A binder for this site on YpeA, an acetyltransferase from Escherichia coli, had to settle onto a surface crowded with negative charge. Glutamates and aspartates lined the target's helices and the neighbouring loops, interspersed with a few arginines and nonpolar side chains. Charged groups are well solvated in water, and a protein that covers them has to compensate for the water it displaces.

The target sequence was: MEIRVFRQEDFEEVITLWERCDLLRPWNDPEMDIERKMNHDVSLFLVAEVNGDVVGTVMGGYDGHRGSAYYLGVHPEFRGRGIANALLNRLEKKLIARGCPKIQINVPEDNDMVLGMYERLGYEHADVLSLGKRLIEDEEY

The starting design, a helical minibinder of 63 residues, was: MPLTKEQRGYLHQFLKRLRRSEKGQAFIERQRAAAPSEEAFQQTMYAAYLIYRENGKAFLARL

Computed backbone of the complex, before any changes:
Amino acid sequence: MEIRVFRQEDFEEVITLWERCDLLRPWNDPEMDIERKMNHDVSLFLVAEVNGDVVGTVMGGYDGHRGSAYYLGVHPEFRGRGIANALLNRLEKKLIARGCPKIQINVPEDNDMVLGMYERLGYEHADVLSLGKRLIEDEEY
Amino acid sequence: MPLTKEQRGYLHQFLKRLRRSEKGQAFIERQRAAAPSEEAFQQTMYAAYLIYRENGKAFLARL
């Protein structure tokens, strides 16, 4: 298994992986999410590769204050091998190397399995409200 | 039976994704030409989406 930075040639494979991982909803635009990430800073957008296939991702970020992680997913046939842990550990090391003191993530309230994984990795509940505002509207369908 | 709003959303993104390549565009045109109605086309393409979702890279290679 190799963990590396996302490359343009991974584009289709990553999106099909996200579909396979049930990470996408009808209002998502993953192609645009990747394009925005590439135009901003791709260095923390990591993929896990096994035998030439992309089997896991994490879209990591650092905004100069906090680290972030989005689109964490592992192909169902490759789960249970510590790939998600390896992706997060690599991201954390890259963030530490940049002097980032803390990573923050959002987990849906009803996803106890994912919450449990993060807790085992040392992530703690933040006693704050998370508020969001849509700035660019989703496409209609 | 018509697709639900949610299913149409997934279909919309799938069609948009297919249109990014010549092979995907050709696949859409073949299925549209074979469909007796817009509803039949949508049902066929949603079924294709479910196969794509399960098989990903392998599906795209066979277009």

All the complexes were computer models, and all the outcomes were predictions drawn from them rather than measurements. Each design made its changes to the binder that was the running best at the time.

The first design combined K5I and G9Y in the binder's first helix. Lys5 had only grazed the target's Tyr141, while Gly9 had brushed the target's Pro26 and Tyr141. It ranked lower than the start and was set aside. The binder could not be placed reliably, so there were no new contacts to interpret. A tyrosine may have been too bulky for the space beside the target's loop, though its effect could not be separated from that of K5I.

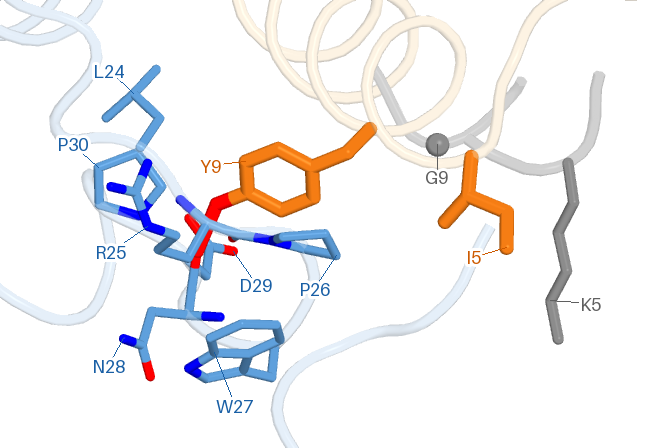
G9Y and K5I are shown by the target's Leu24 to Pro30, with old side chains in gray, new ones in orange and target residues in blue. Throughout, dashed lines are the polar contacts of just the one model drawn; the text goes by what most predictions agree on, which may be fewer bonds.

L50E in the third helix came with R62S in the fourth. Neither old residue had made a lasting contact with the target. This design ranked higher and became the running best, carrying both changes forward. The binder's new Glu50 and Ser62 did not engage the target either, so the contacts left the gain unexplained.

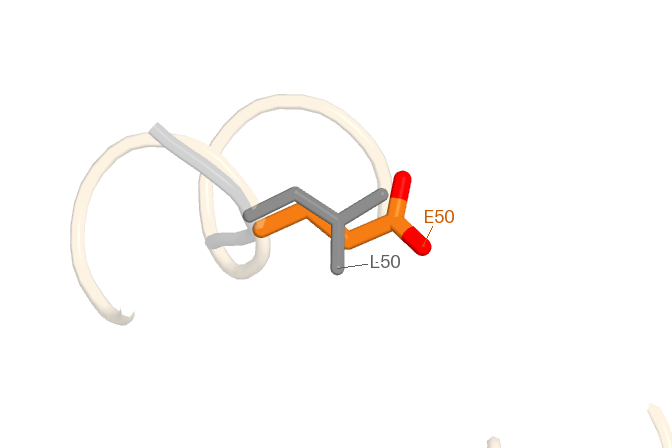
L50E is shown with no target residue near enough to draw.

Next came E6D and R19E, both in the first helix. The binder's Glu6 had rested against the target's Pro26, and the binder's Arg19 had no regular partner across the interface. The pair ranked higher, and both changes were kept. The shorter Asp6 still lay against Pro26, while the binder's new Glu19 stayed out of contact. The reason was unclear, but making the binder more negative away from the interface was evidently tolerated, even opposite an acidic site.

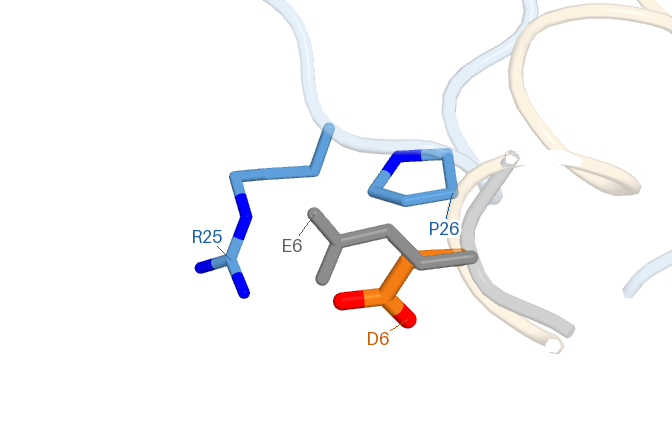
E6D is shown beside the target's Arg25 and Pro26.

Y10R and Q13Y altered the part of the first helix that faced a target loop. Tyr10 had hydrogen-bonded to the backbone of the target's Leu24 and lain against its Arg25 and Pro26, and Gln13 had bonded to the backbone of its Asn28. The result ranked far lower, and no dependable binding arrangement emerged. Bonds to a backbone demand precise geometry, and replacing both side chains probably spoiled the fit to this loop.

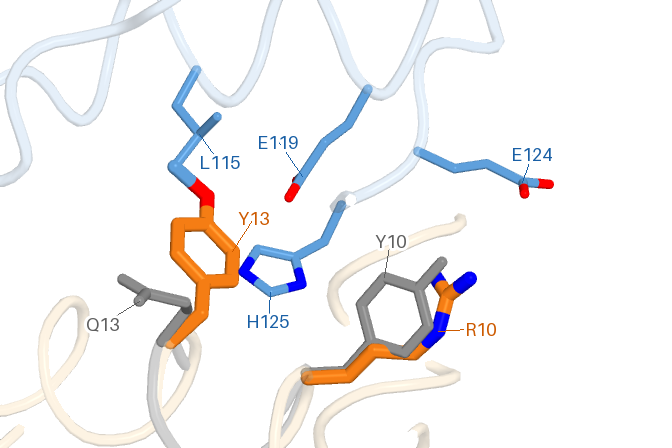
Q13Y and Y10R are shown with the old binder laid onto the new pose, near the target's Leu115, Glu119, Glu124 and His125.

Another design paired Y10K with R53H. Tyr10 had held the same loop, and Arg53, in the third helix, had leaned on the target's Glu19. It ranked far lower than the running best. His53 stayed against that glutamate and hydrogen-bonded to its backbone and to the target's Asp22. Lys10, however, found no stable contact, and the binder's Asp6 left the target's Pro26, although the binder's Gln13 gained backbone bonds along the loop. Loss of the aromatic ring was a plausible cause, with a share for R53H not excluded.

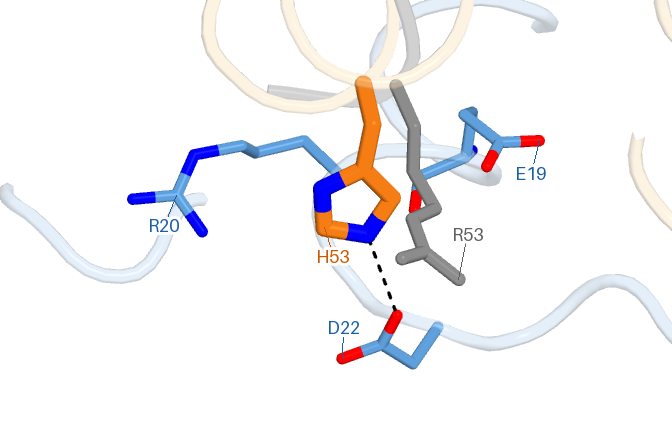
R53H is shown with the target's Glu19, Arg20 and Asp22.

Q25R in the second helix was tried with Y49R in the third. Gln25 had been out of steady contact, whereas Tyr49 had touched the target's Glu19 and hydrogen-bonded to it. Ranking higher, this design became the running best with both changes. Arg49 formed a salt bridge to that glutamate, while the binder's Arg25 remained unengaged. The binder's Gln13 added bonds to the backbone of the target's Arg25 and Pro26, and the binder's Arg53 came near the like-charged target Arg20. Giving a carboxylate a positive partner in place of a neutral one was the likeliest benefit, although Y49R was not tested alone.

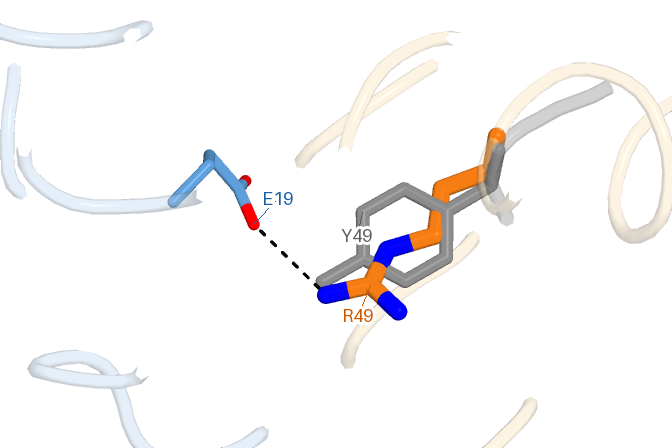
Y49R is shown opposite the target's Glu19.

K16R and R53T replaced two basic residues. Lys16, in the first helix, had formed salt bridges with the target's Asp29 and Glu139, and Arg53 by now bridged to the target's Asp22 as well as touching its Glu19. The design ranked far lower, and its placement on the target was uncertain. Threonine could supply neither the reach nor the charge of arginine, and the broader tip of Arg16 may have fitted poorly where lysine had sat.

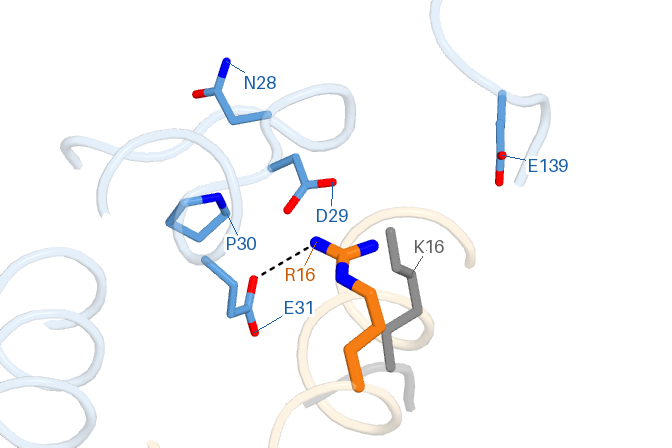
K16R is shown among the target's Asn28, Asp29, Pro30, Glu31 and Glu139.

Y10M was then combined with R53E. Tyr10 had covered the target's Leu24, Arg25 and Pro26, while Arg53 had sat by the target's Glu19, Arg20 and Asp22. This too ranked far lower and yielded no trustworthy model of the complex. A glutamate might have suited the target's nearby arginine, but it would also have faced acidic neighbours, and that repulsion may have compounded the loss of the tyrosine.

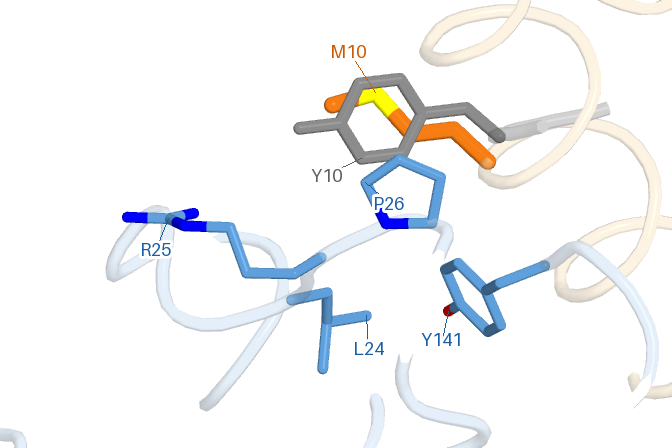
Y10M is shown with the target's Leu24, Arg25, Pro26 and Tyr141.

Y10M appeared again, now with E54Q in the third helix. Tyr10 had bonded to the backbone of the target's Leu24, and Glu54 had held the target's Arg20 through a salt bridge and a backbone hydrogen bond. The combination ranked lower. Met10 preserved the packing along the loop but not the hydrogen bond, and Gln54 preserved the backbone bond but not the salt bridge. The binder's Lys57 also let go of the target's Glu13, while new backbone bonds formed to the target's Tyr141. The lost polar interactions apparently outweighed those additions.

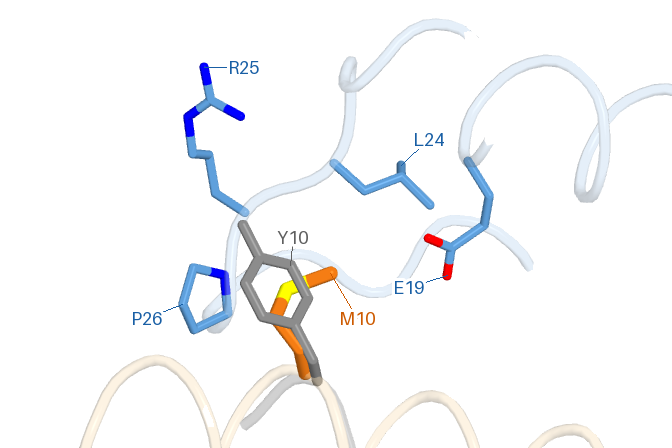
Y10M is shown with the target's Glu19, Leu24, Arg25 and Pro26.

R17L and E19K both fell in the first helix. Arg17 had lain on the target's Ile15 while forming salt bridges to its Glu19 and Glu31; the binder's own Glu19 had no steady contact. The design ranked far lower. Leu17 touched the target's Glu12 and Ile15 and made a backbone hydrogen bond with its Glu31, and Lys19 stayed free. Salt bridges to the target's Glu35 and Arg20 also disappeared. Leucine seemed to replace the nonpolar stem of arginine without making up for its charged tip.

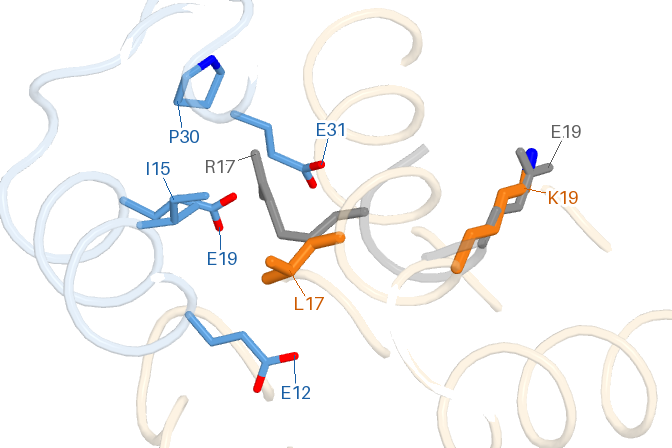
R17L and E19K are shown with the target's Glu12, Ile15, Glu19, Pro30 and Glu31.

R17F put an aromatic ring in place of the same bridging arginine, and Q31K changed a second-helix residue that had no lasting contact. The resulting design ranked lower. Phe17 made much the same contacts as leucine had, Lys31 made none, and the binder's Glu54 again lost its salt bridge to the target's Arg20. This further suggested that nonpolar packing could not stand in for charge pairing at position 17.

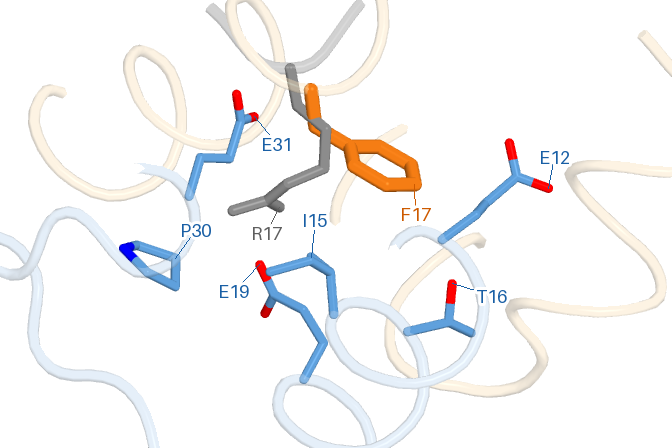
R17F is shown near the target's Glu12, Ile15, Thr16, Glu19 and Glu31.

Q31K was also tried with P36G, in a binder loop. Neither Gln31 nor Pro36 had consistently touched the target. The pair ranked lower, and the new residues were equally uninvolved, so the interface offered no explanation. Exchanging rigid proline for flexible glycine may have loosened the binder's own fold.

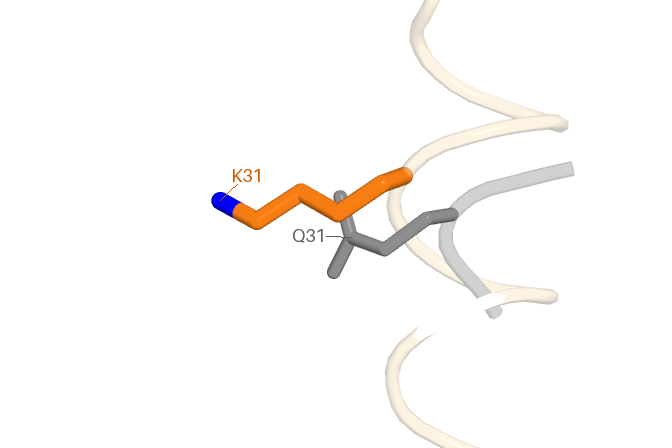
Q31K is shown without target residues, since none lay close enough.

R8V and R17K removed two arginines from the first helix. Arg8 had only skimmed the target's Tyr141, whereas Arg17 had spanned the target's Glu19 and Glu31. This design ranked far lower and could not be positioned with confidence. Lysine kept the charge but lacked the broad guanidinium group that can engage carboxylates on different sides. That might have been the cause, though valine's poor fit to helices could also have contributed.

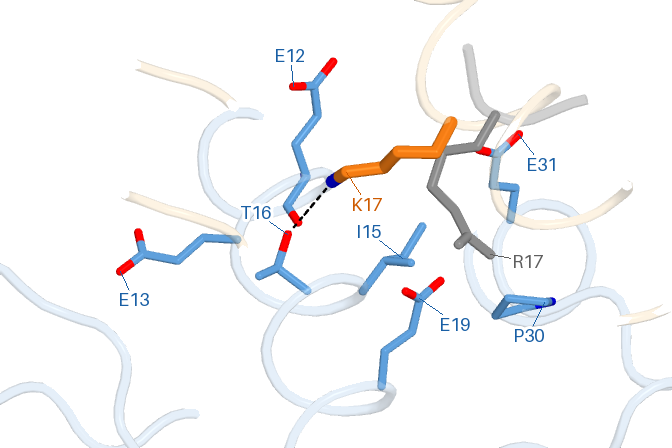
R17K is shown near the target's Glu12, Glu13, Ile15, Glu19 and Glu31.

K5T and R8W changed two first-helix residues that had made only glancing contact with the target's Tyr141. Together they ranked lower than the running best. Trp8 did settle against that tyrosine, and Thr5 remained marginal. Further along, the binder's Arg20 exchanged its salt bridge to the target's Glu35 for one to Glu31, against which it no longer packed. That shift, or a weaker helix with threonine in it, may have cost more than the aromatic contact returned.

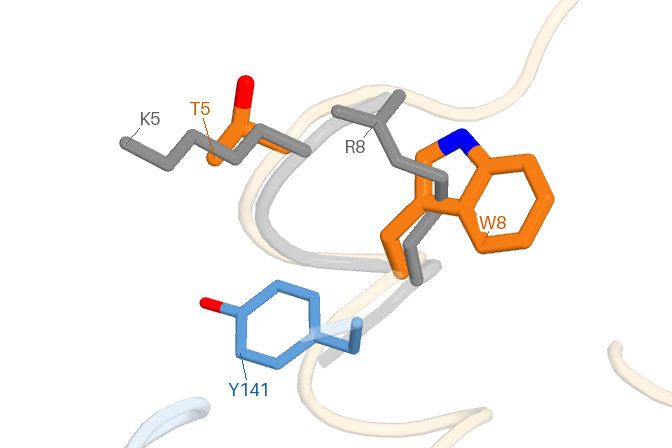
R8W and K5T are shown beside the target's Tyr141.

Q13Y was next paired with K57R in the fourth helix. Gln13 had hydrogen-bonded to the backbone of the target's Arg25, Pro26 and Asn28, and Lys57 had bridged the target's Glu13 and Asp53. The design ranked far lower. Arg57 retained those salt bridges, whereas Tyr13 lay against the target's Trp27, Asn28, Asp29 and Glu139 without the backbone bonds. The binder's Glu54 also lost hold of the target's Arg20. Q13Y was the likelier cause, since a glutamine amide can donate and accept hydrogen bonds in a space that a bulky ring fits poorly.

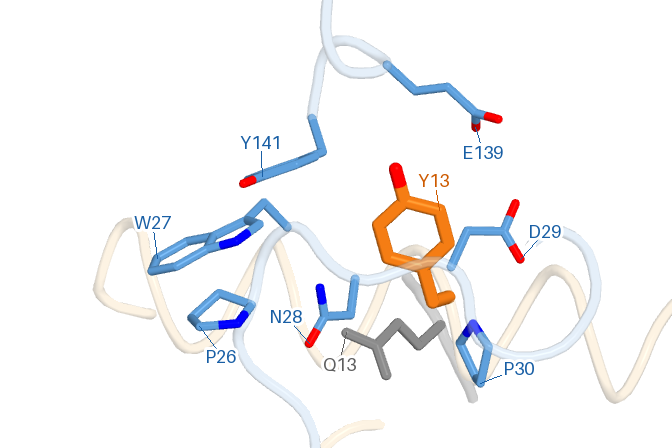
Q13Y is shown with the target's Pro26 to Pro30, Glu139 and Tyr141.

R8E and R20H lay toward opposite ends of the first helix. Arg8 had scarcely reached the target's Tyr141, while the binder's Arg20 had rested on the target's Phe11 and Glu31 and bridged to its Glu35. The changes ranked far lower. Glu8 packed against Tyr141, and His20 touched and hydrogen-bonded to Glu31 but no longer reached Phe11 or Glu35. The binder's Lys16 lost its bridge to the target's Glu139, and its Arg17 switched from the target's Glu19 to Glu12. Histidine was probably too short and too weakly charged, and Glu8 may have been unwelcome near the target's acidic tail.

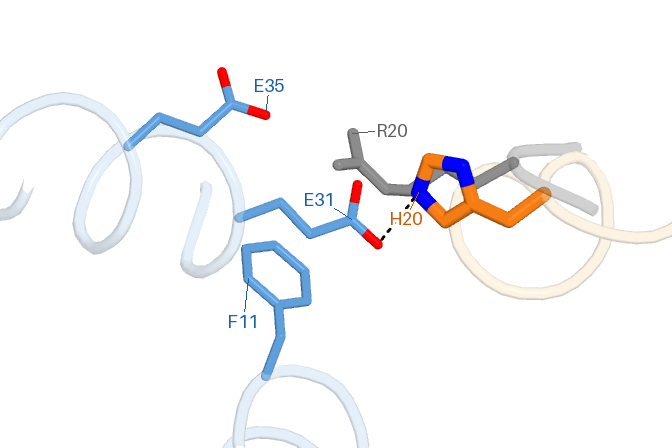
R20H is shown with the target's Phe11, Glu31 and Glu35.

Y52W in the third helix came with L60E in the fourth. Tyr52 had sat against the target's Thr16 and Glu19, and Leu60 against its Glu12. This design ranked far lower, with no reliable placement to inspect. Putting a carboxylate beside the target's Glu12 probably caused repulsion, and the larger tryptophan may have crowded the target's helix.

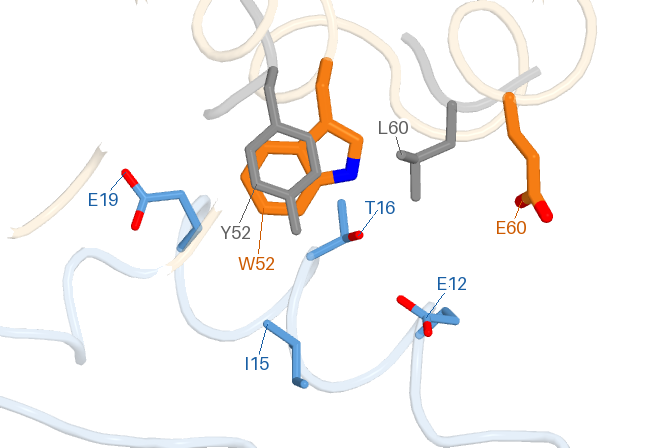
Y52W and L60E are shown with the target's Glu12, Ile15, Thr16 and Glu19.

R49Y restored the starting tyrosine, while E54K reversed a charge. Arg49 had formed a salt bridge with the target's Glu19, and Glu54 with the target's Arg20. The result ranked far lower. Tyr49 returned to packing and hydrogen bonding with the glutamate, Lys54 hardly met the arginine, and the binder's Gln13 lost its bonds to the target's Arg25 and Pro26. The third helix appeared to benefit from matching each local charge, including the positive one.

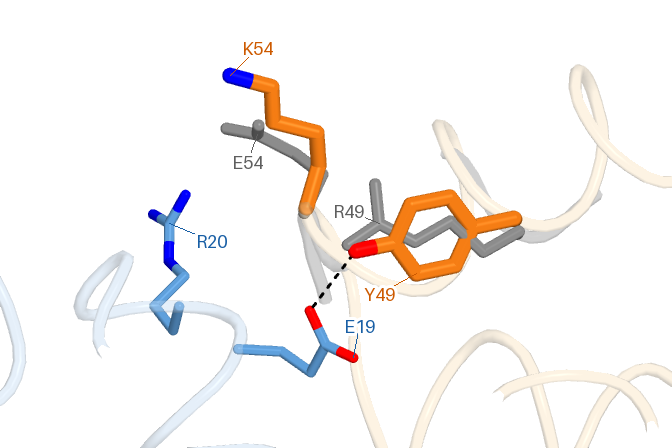
R49Y and E54K are shown opposite the target's Glu19 and Arg20.

R17L and R49Y together replaced the binder arginines that had formed salt bridges with the target's Glu19. Once more the design ranked far lower. Leu17 lay on the target's Glu12 and Ile15, and Tyr49 hydrogen-bonded to its Glu19. The binder's Tyr10 lost its bond to the target's Leu24, and its Lys16 the bridge to the target's Glu139. Depriving that glutamate of its positive partners was a likely reason, consistent with the other variants at these positions.

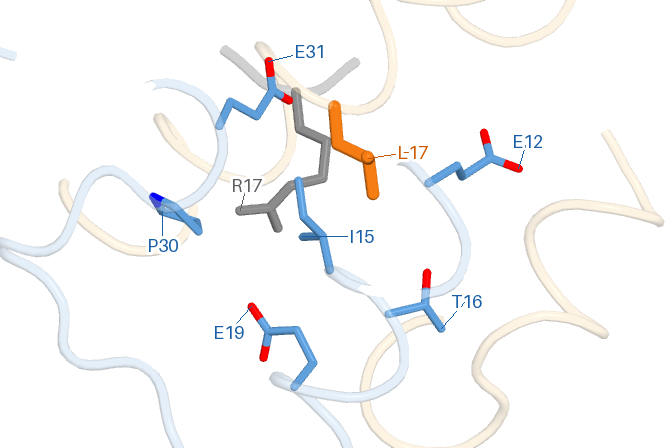
R17L is shown among the target's Glu12, Ile15, Thr16, Glu19, Pro30 and Glu31.

The overall best design carried E6D, R19E, Q25R, Y49R, L50E and R62S. It ranked far higher than the start, and its interface was predicted with confidence.

Its sequence was: MPLTKDQRGYLHQFLKRLERSEKGRAFIERQRAAAPSEEAFQQTMYAAREIYRENGKAFLASL

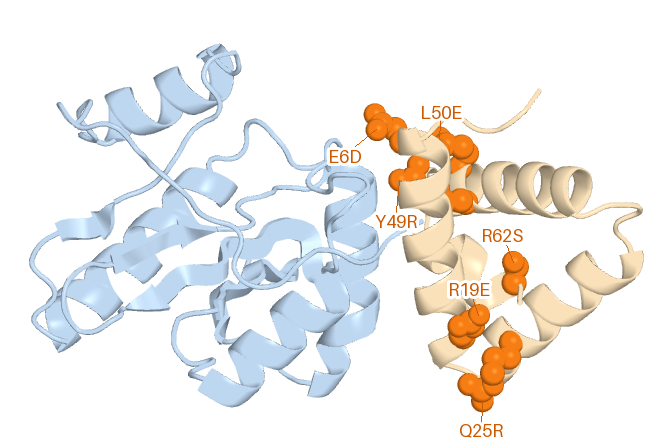
The whole final complex is shown with the target in pale blue, the binder in pale orange and the side chains that differ from the start as orange spheres.

The predictions favored a binder that met the target's carboxylates with long, positive side chains. On the binder's first helix, Lys16 paired with the target's Asp29 and Glu139, Arg17 with its Glu19 and Glu31, and Arg20 with its Glu35. From the later helices, Arg49, Arg53 and Lys57 met the target's Glu19, Asp22, and Glu13 with Asp53, respectively, while an acidic Glu54 answered the target's Arg20. The target's loop from Leu24 to Asn28 was best served by tyrosine at binder position 10, for packing and hydrogen bonding, and glutamine at 13, for bonds to the backbone. The binder's Tyr52 and Leu60 supplied uncharged packing against the target's helix.

The predictions disfavored designs with a nonpolar residue at binder position 17, shorter side chains at 20 or 53, added bulk at 9 or 13, a replacement for Tyr10, or a new charge facing its like at 54 or 60. Even designs that swapped lysine and arginine at the interface ranked far lower. Because the changes came in pairs, and some gains arose with no new contact, these preferences remained inferences, firmest where several designs agreed.